# Designing an antibody against a helix-turn-helix type 11 domain-containing protein

Target, a helix-turn-helix type 11 domain-containing protein (residues carry no prefix): MAYEDLTDTEKRVFDYIRGDDFVEKPWSTAEAAKKLSISEEIVYDALSNIAAKHKNHIHIHYRDGSIRIGAN

Starting antibody Fv (H: for heavy chain, L: for light, each numbered sequentially): VH: EVQLVESGGGLVQPGGSLRLSCAASGFNFNIYAIHWVRQAPGKGLEWVASINTLASFTSYADSVKGRFTISADTSKNTAYLQMNSLRAEDTAVYYCARAAGSEGGEEPLHPLAAMDYWGQGTLVTVSS VL: DIQMTQSPSSLSASVGDRVTITCRASQSISNRLAWYQQKPGKAPKLLIYSASSLQSGVPSRFSGSRSGTDFTLTISSLQPEDFATYYCQQYYSFPLTFGQGTKVEIK

Predicted complex (target, then binder):
């Protein structure tokens, strides 16, 4: 399954995304990093890896002046 | 150690085509938006196009819409500019540049940012 | 589209001079303005982002300021390596736009 192929850190980031509505709310890498107690660099790496490993399960786009992220 | 290297410039006739490459290294290519900016001989800087594949985003200057296509191959850390239906006014040095995170440096994915690293440029000459 | 108007188009100055270059946006762009330095045959180099933030590795004699839609790049004491063309650029909205440039020459 797509989730089970993620690293522990990637799972934590993915769960953070799907635990809120970041499609309708602006994404903040800084807030995610703070909430998950990891660096912003690690959050960016996780987003990139999740998108590469599980393309159809994460949607990152620019809308209304900010980044929006959906996960399913 | 951030590096951007353009290639693919050359001499081409009006109506012709070229593909420019922007090979990137020293940073996570997937995360950052990439811009193409051109400079005609003796003239100022003109933004041409932008891409961030992770954010599913592209944008073009009006002067190139329908003729130019920006793309990227993240497995090769390379952005491309496909230039079709070239005109004399497209003659310029073409630079690629990386968008920095502009709001306190925290959103590299965001395409509206200052351009913190630039390649050396590649010359495109469109002439009969 | 947001027009960026630079002034002056060129200036002549001596080493040690205080140099001021201005850039006006045709509408509000918040602080989303960058300044670049370009030497002949070279790519532009980022000096200032967010109107007043100094890019890493840029000498402290460079500074930027904002008053409404008017932006200023200041070089407090011009050095021989500062003779170049300077561009402002807004990144508030697409299309991204640059000023026409200001050439700083040796007097």
């Amino acid at each position: 399954m797509a989730y089970e192929d993620l690293t522990d850190t990637e799972k934590r980031v993915f769960d953070y995304i799907r635990g809120d509505d970041f499609v309708e709310k602006p994404w903040s890498t800084a807030e995610a990093a703070k909430k998950l107690s990891i660096s912003e660099e690690i959050v960016y790496d996780a987003l990139s890896n999740i998108a590469a490993k599980h393309k159809n399960h994460i949607h990152i786009h620019y809308r209304d002046g900010s980044i929006r992220i959906g996960a399913n | 150690e951030v590096q951007l290297v353009e290639s693919g410039g050359g001499l081409v006739q009006p109506g012709g085509s070229l593909r420019l490459s922007c090979a990137a290294s020293g940073f996570n290519f997937n995360i950052y938006a990439i811009h193409w900016v051109r400079q005609a001989p003796g003239k100022g800087l003109e933004w041409v196009a932008s891409i961030n594949t992770l954010a599913s985003f592209t944008s073009y200057a009006d002067s190139v819409k329908g003729r130019f296509t920006i793309s990227a191959d993240t497995s090769k850390n390379t952005a491309y500019l496909q230039m079709n239906s070239l005109r004399a006014e497209d003659t310029a040095v073409y630079y690629c540049a990386r968008a920095a995170g502009s709001e306190g440096g925290e959103e590299p994915l965001h395409p509206l940012a200052a351009m913190d690293y630039w390649g050396q440029g590649t010359l495109v000459t469109v002439s009969s | 589209d947001i027009q960026m108007t630079q002034s002056p188009s060129s200036l002549s100055a001596s080493v040690g001079d205080r140099v001021t270059i201005t850039c006006r946006a045709s509408q509000s762009i918040s602080n989303r303005l960058a300044w670049y330095q370009q030497k002949p045959g070279k790519a532009p180099k980022l000096l200032i982002y967010s109107a007043s933030s100094l890019q890493s590795g840029v000498p402290s004699r460079f500074s930027g300021s904002r008053s409404g839609t008017d932006f200023t790049l200041t070089i407090s004491s011009l050095q021989p390596e500062d003779f170049a063309t300077y561009y402002c650029q807004q990144y508030y909205s697409f299309p991204l736009t640059f000023g026409q440039g200001t050439k700083v020459e040796i007097k």

Every structure and binding outcome here comes from prediction, and none has been measured.

## Trial 1. H:Ala55 to Val and H:His110 to Ile

Would you expect changing H:Ala55 to Val and H:His110 to Ile to loosen the starting design's hold on the target?

Result: No, the predicted hold tightens, and this variant becomes the reference, the best design so far.

In CDR-H2, H:Ala55 only grazes the target's strand residues Ile60, His61, Tyr62 and Ile67, whereas Val packs against them all. In CDR-H3, Ile gives up the hydrogen bond from H:His110 to the Gly65 backbone, but keeps the contact with Tyr62 and adds Ile67. H:Leu54 loses its packing against Ser48. Branched nonpolar side chains probably suit this largely hydrophobic patch, though neither change can be credited alone.

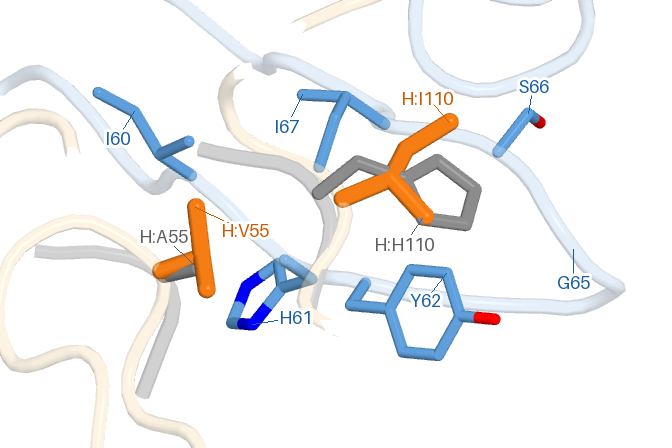
H:Ala55 to Val and H:His110 to Ile near Ile60, His61, Tyr62, Gly65 and Ile67, with old side chains gray, new ones orange and target residues blue. Each close-up shows one of several predicted models, with close polar atoms joined by dashes; the discussion ignores those that don't recur across predictions.

## Trial 2. H:Glu107 to Asp

After H:Glu107 to Asp, does the antibody bind the target more or less avidly?

Result: More avidly, the prediction suggests. The change is carried into the reference.

Both acidic residues at this CDR-H3 position hydrogen-bond to Thr29 and Tyr44, in the target's helices, and pack against Tyr44. Asp lacks the additional bond that Glu makes to the Thr29 backbone, so the contacts do not explain the gain. Perhaps the shorter side chain has less flexibility to lose on binding.

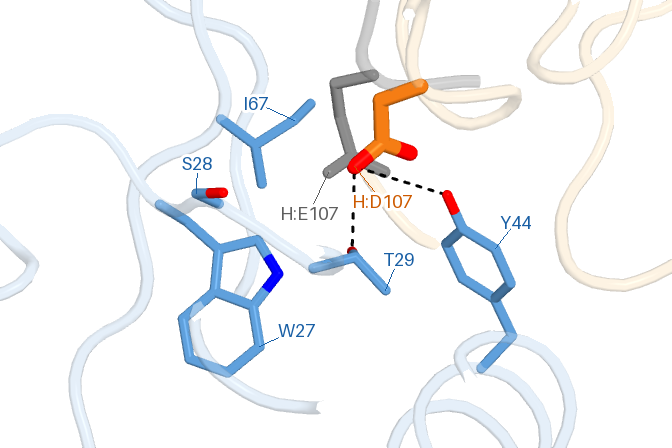
H:Glu107 to Asp, with the target's Trp27, Ser28, Thr29, Tyr44 and Ile67.

## Trial 3. H:Val55 to Phe

Does the H:Val55 to Phe variant bind the target more tightly than the reference does?

Result: No, it is predicted to bind less tightly. Val stays.

H:Val55 nestles against Ile60, His61, Tyr62 and Ile67, and its backbone hydrogen-bonds to that of Tyr62. Phe retains only the Ile60 contact, and the antibody shifts on the target. H:Asn28 loses its hydrogen bond to Asp45, H:Leu54 comes off Ile60, and H:Ile110 comes off Tyr62. The ring seems too bulky for a spot that Val fills better than Ala.

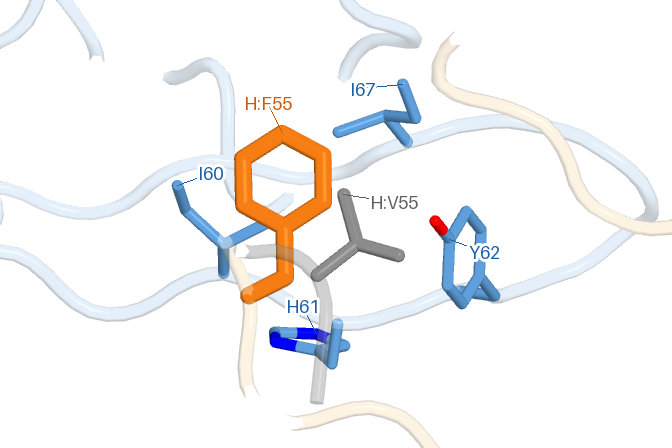
H:Val55 to Phe, with the target's Ile60, His61, Tyr62 and Ile67.

## Trial 4. H:Leu109 to Pro

Evaluate H:Leu109 to Pro: better binder, worse binder, or equivalent?

Result: A far worse binder, as modelled. The reference is unchanged.

From CDR-H3, H:Leu109 touches both Tyr44 on a helix and Ile67 on a strand. With Pro, no reliable bound structure emerges. Pro lacks the reach of Leu and also constrains the backbone, so a plausible cause is the loss of a hydrophobic anchor between these two parts of the target.

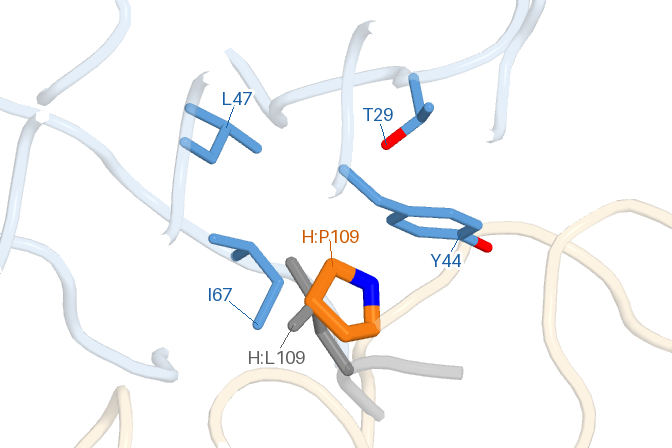
H:Leu109 to Pro, with the target's Thr29, Tyr44, Leu47 and Ile67.

## Trial 5. H:Ile31 to Tyr and H:Leu109 to Asn

Would you expect H:Ile31 to Tyr, together with H:Leu109 to Asn, to weaken the antibody's grip?

Result: Yes, the computed grip is much weaker, and neither change is kept.

In the reference, H:Ile31 of CDR-H1 and H:Leu109 both lie against Tyr44, with the latter also meeting Ile67. The variant cannot be placed on the target with confidence. Tyr may crowd the helix, and Asn puts a polar amide where a nonpolar side chain was packed. Either change, or both, could be responsible.

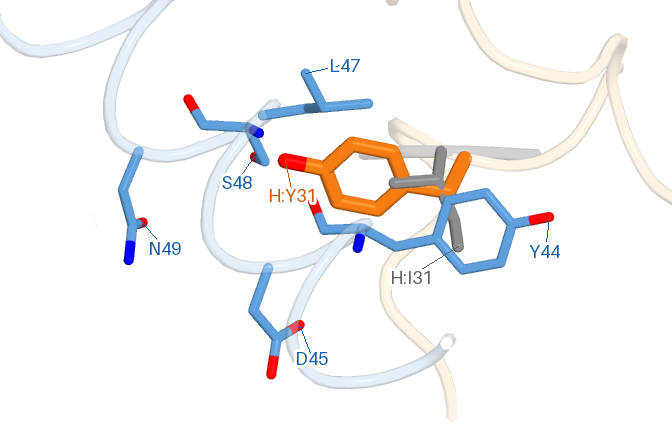
H:Ile31 to Tyr, with the variant laid onto the reference's pose beside Tyr44, Asp45, Leu47, Ser48 and Asn49.

## Trial 6. H:Pro111 to Ile

With H:Pro111 to Ile in place, is binding more or less avid?

Result: Much less avid, according to the prediction. Pro is retained.

Ile packs against Tyr62 just as Pro does, but other contacts with that residue suffer. H:Val55 loses its backbone hydrogen bond to it, and H:Ile110 no longer packs on it. The rigid Pro ring may hold CDR-H3 in a shape that lets these residues meet Tyr62 together, which hydrophobicity alone would not achieve.

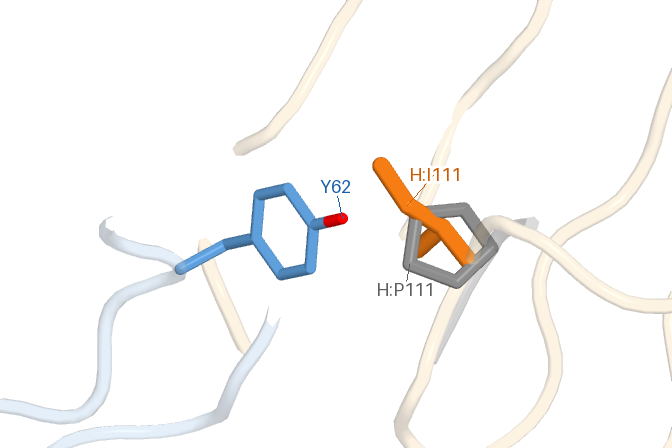
H:Pro111 to Ile, with the target's Tyr62.

## Trial 7. H:Ile31 to Glu

Does the H:Ile31 to Glu variant hold the target more tightly than the reference does?

Result: No, far less tightly in the prediction. The change is dropped.

Ile packs against Tyr44, whereas the Glu variant has no dependable binding arrangement. The target's helix also carries Glu41 and Asp45 nearby. Glu probably both removes nonpolar packing and brings a negative charge up to an already acidic surface.

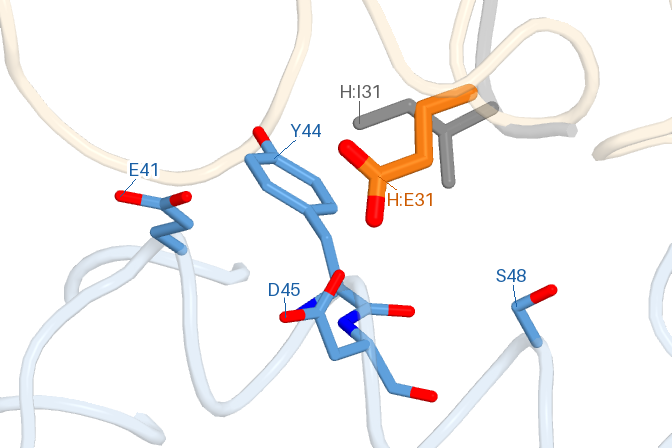
H:Ile31 to Glu, with the variant superimposed on the reference's pose near Glu41, Tyr44, Asp45 and Ser48.

## Trial 8. H:Ile110 to Val and H:Pro111 to Ala

How do H:Ile110 to Val and H:Pro111 to Ala leave the binder: better, worse, or equivalent?

Result: Far worse, by prediction. The reference keeps Ile and Pro.

H:Ile110 covers Tyr62 and Ile67, while H:Pro111 adds to the packing on Tyr62. With both trimmed, the model finds no convincing complex. Val offers less nonpolar surface, and Ala frees a backbone that Pro restrains. This fits the idea from trial 6 that Pro shapes the loop, but the two effects cannot be separated here.

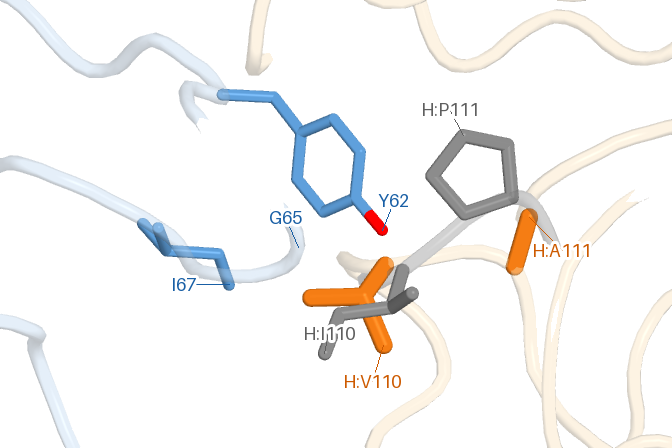
H:Ile110 to Val and H:Pro111 to Ala, with the target's Tyr62, Gly65 and Ile67.

## Trial 9. H:Leu112 to Phe

Would you expect H:Leu112 to Phe to loosen the antibody's hold?

Result: Yes, the modelled hold loosens. Leu stays.

H:Leu112, in CDR-H3, only brushes Tyr62 in the reference, and Phe packs properly against it. However, H:Phe57 of CDR-H2 loses its own packing on Tyr62, and the backbone hydrogen bond from H:Val55 disappears. The new ring appears to compete for an already surrounded residue, displacing more than it contributes.

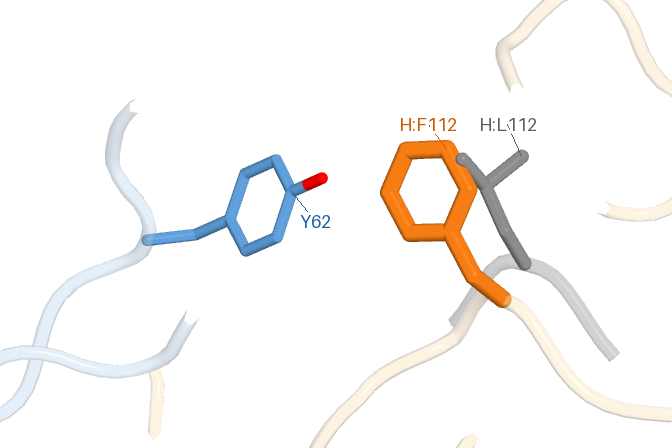
H:Leu112 to Phe, with the target's Tyr62.

## Trial 10. H:Ile31 to Ala

After H:Ile31 to Ala, does the antibody bind more or less avidly?

Result: Less avidly, the model suggests. The reference stands.

Ala still packs against Tyr44, so no contact is lost outright. Its methyl group presumably buries less of the ring than Ile does. The penalty is milder than with Glu, consistent with a site that tolerates a small nonpolar residue better than an acidic one.

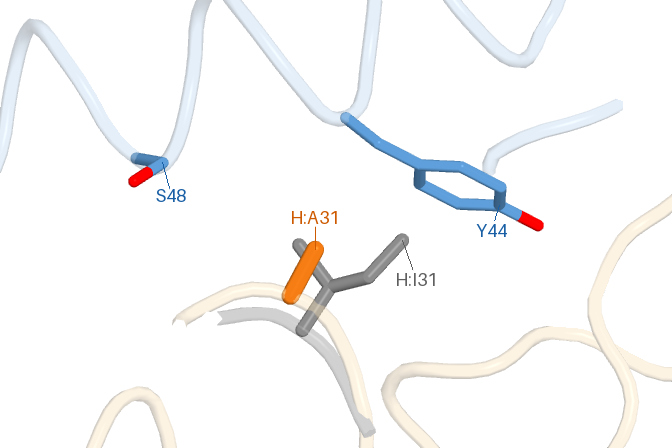
H:Ile31 to Ala, with the target's Tyr44 and Ser48.

## Trial 11. H:Leu109 to Ala

Is the H:Leu109 to Ala variant a tighter binder than the reference?

Result: No, it is expected to bind much less tightly, and Leu is kept.

Without the Leu side chain against Tyr44 and Ile67, the prediction settles on no trustworthy complex. Ala brings neither the backbone restriction of Pro nor the polarity of Asn. The simplest reading is that this position needs nonpolar bulk that reaches both target residues.

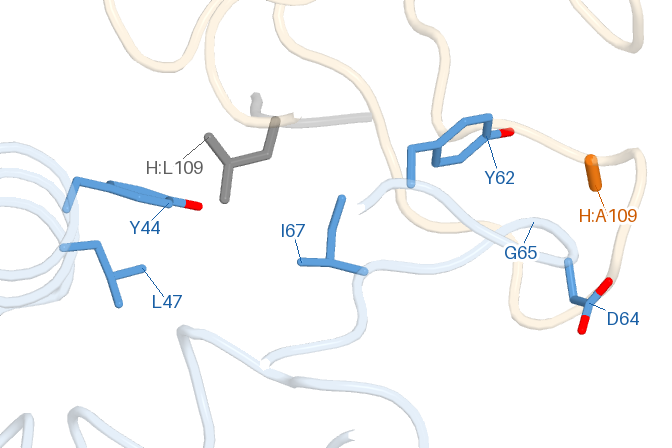
H:Leu109 to Ala, with the variant laid onto the reference's pose among Tyr44, Leu47, Tyr62, Gly65 and Ile67.

## Trial 12. H:Ile31 to Leu and H:Pro108 to Arg

Evaluate H:Ile31 to Leu with H:Pro108 to Arg: better binder, worse binder, or equivalent?

Result: A better binder, as predicted by the model. Both changes enter the reference.

Leu preserves the packing of Ile against Tyr44. In CDR-H3, Arg packs on Tyr44 as Pro does, and adds a salt bridge with Glu41 and a hydrogen bond from its own backbone to Tyr44. Elsewhere, H:Asp107 gains a hydrogen bond to the Thr29 backbone, while H:Asn28 loses its bond to Asp45. A positive charge plausibly suits this acidic helix, but neither change is tested alone.

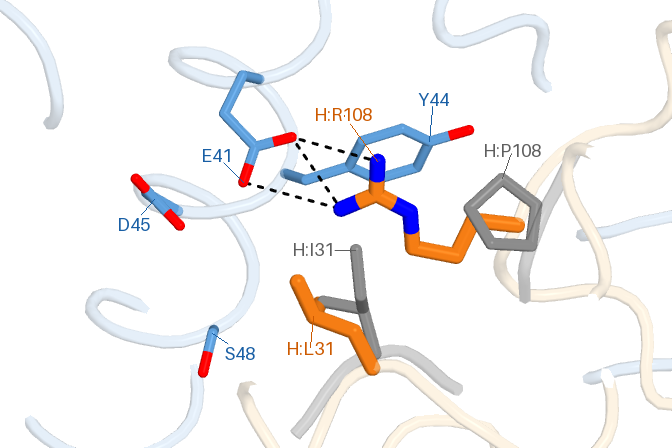
H:Ile31 to Leu and H:Pro108 to Arg, with the target's Glu41, Tyr44, Asp45 and Ser48.

## Trial 13. H:Gly104 to Asp

Would you expect H:Gly104 to Asp to loosen this binder's hold on the target?

Result: No, the predicted hold is about the same. The reference keeps Gly.

Neither residue makes a lasting contact with the target. This part of CDR-H3 probably faces solvent, where an added carboxylate costs little and gains little.

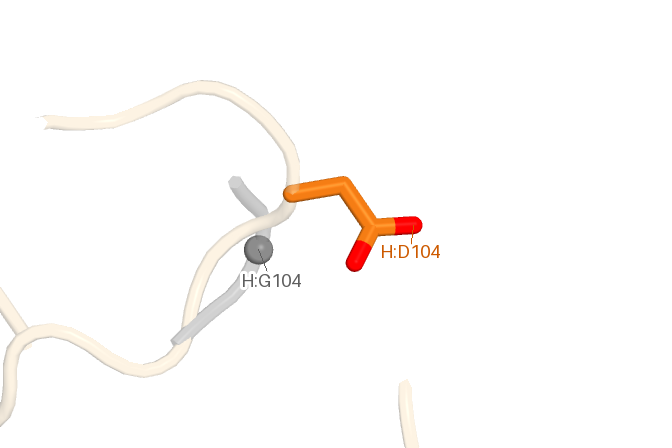
H:Gly104 to Asp, with no target residue close enough to be drawn.

## Trial 14. H:Asn28 to Ile and H:Leu109 to Glu

After H:Asn28 to Ile and H:Leu109 to Glu, is the target bound more or less avidly?

Result: Far less avidly, in the model. Neither change is carried forward.

In the reference, H:Asn28 of CDR-H1 only skims Asp45 and Ser48, while H:Leu109 packs against Tyr44 and Ile67. The variant yields no credible bound structure. A charged Glu in that nonpolar spot is the likelier cause, given the other replacements of H:Leu109, although Ile beside polar target residues may contribute.

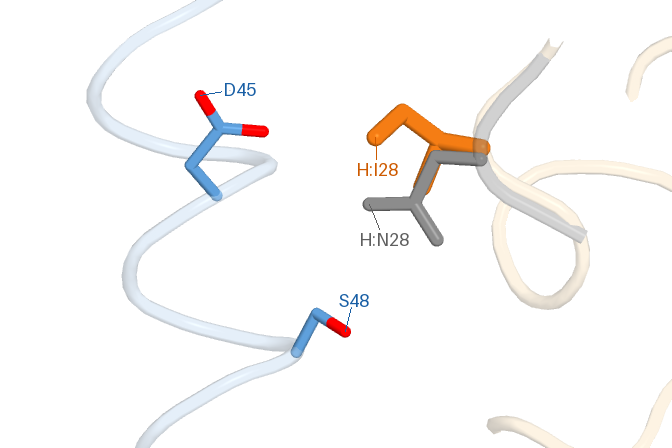
H:Asn28 to Ile, with the variant superimposed on the reference's pose beside Asp45 and Ser48.

## Trial 15. H:Asn28 to His

Does the H:Asn28 to His variant bind more tightly than the reference does?

Result: No, about as tightly, by prediction. Asn remains.

Where Asn makes only glancing contact, His hydrogen-bonds to Asp45 and Ser48 and packs against Asp45. These added contacts bring no clear benefit, perhaps because bonds at the edge of an interface largely replace bonds to water.

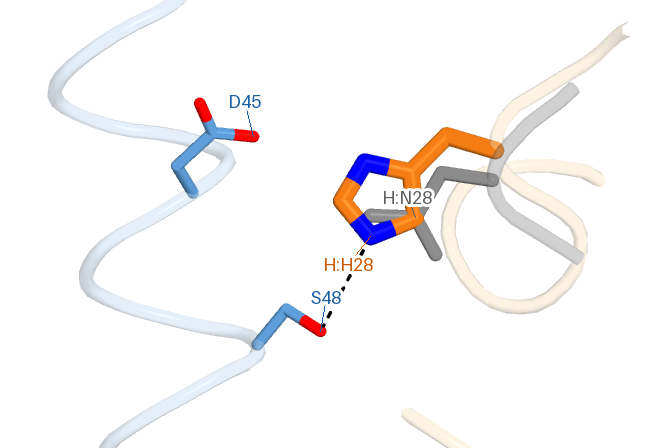
H:Asn28 to His, with the target's Asp45 and Ser48.

## Trial 16. H:Ala99 to Arg

Does H:Ala99 to Arg make a better binder, a worse binder, or an equivalent one?

Result: A better binder, as computed. This variant becomes the reference.

Neither Ala nor Arg, at the base of CDR-H3, touches the target consistently, so the contacts do not account for the gain. Arg might support the loop's shape or attract the acidic helix from a distance, but both ideas are conjecture.

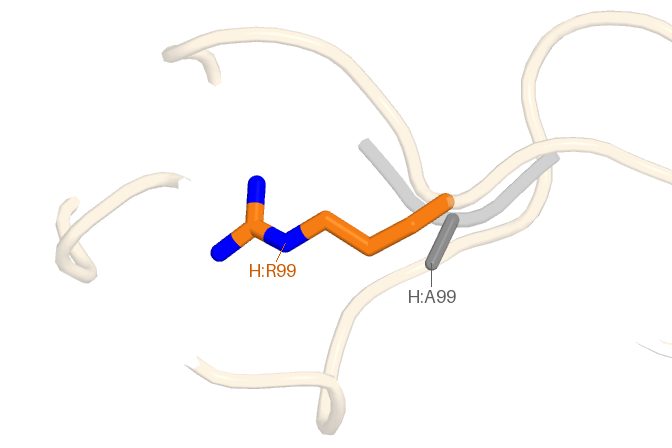
H:Ala99 to Arg, with no target residue near enough to be shown.

## The best design

The trial 16 variant is the best overall. It is predicted to bind far better than the starting design, and its interface is modelled with confidence. It carries H:Ile31 to Leu, H:Ala55 to Val, H:Ala99 to Arg, H:Glu107 to Asp, H:Pro108 to Arg and H:His110 to Ile.

Final sequence: VH: EVQLVESGGGLVQPGGSLRLSCAASGFNFNLYAIHWVRQAPGKGLEWVASINTLVSFTSYADSVKGRFTISADTSKNTAYLQMNSLRAEDTAVYYCARRAGSEGGEDRLIPLAAMDYWGQGTLVTVSS VL: DIQMTQSPSSLSASVGDRVTITCRASQSISNRLAWYQQKPGKAPKLLIYSASSLQSGVPSRFSGSRSGTDFTLTISSLQPEDFATYYCQQYYSFPLTFGQGTKVEIK

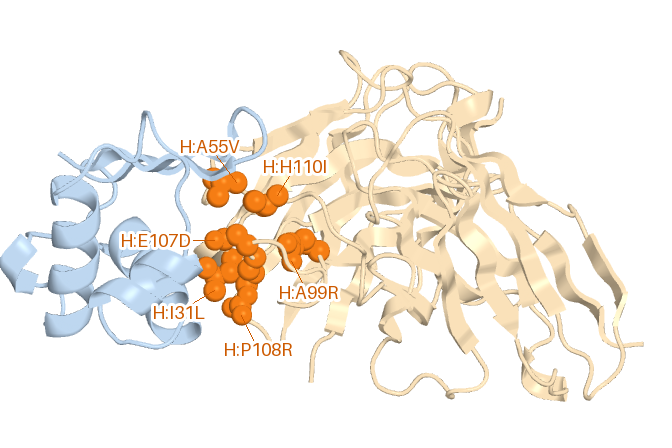
The whole final complex, with the target pale blue, the antibody pale orange and the side chains that differ from the start as orange spheres.

## What this target wants from a binder

The predictions favor heavy-chain loops that grip both the helix around Tyr44 and the strand surface around Tyr62 and Ile67, with H:Leu109 spanning the two.

On the strands, they favor closely fitted nonpolar residues: compact Val at H:55, Ile at H:110 and rigid Pro at H:111, alongside H:Leu54 and H:Phe57. H:Val55 and H:Ser56 also hydrogen-bond to the target's backbone.

On the helical side, they favor a sizeable aliphatic residue at H:31, Asp at H:107 to bond with Thr29 and Tyr44, and probably Arg at H:108 to pair with Glu41. H:Asn30 supplies a hydrogen bond to Ser48. Arg is also preferred at H:99, for reasons that remain unclear.

They argue against replacing H:Leu109 with anything small or polar, removing H:Pro111, putting Ala or especially Glu at H:31, and crowding the strand surface with Phe at H:55 or H:112. Extra hydrogen bonds from H:28, or a negative charge at H:104, make little predicted difference.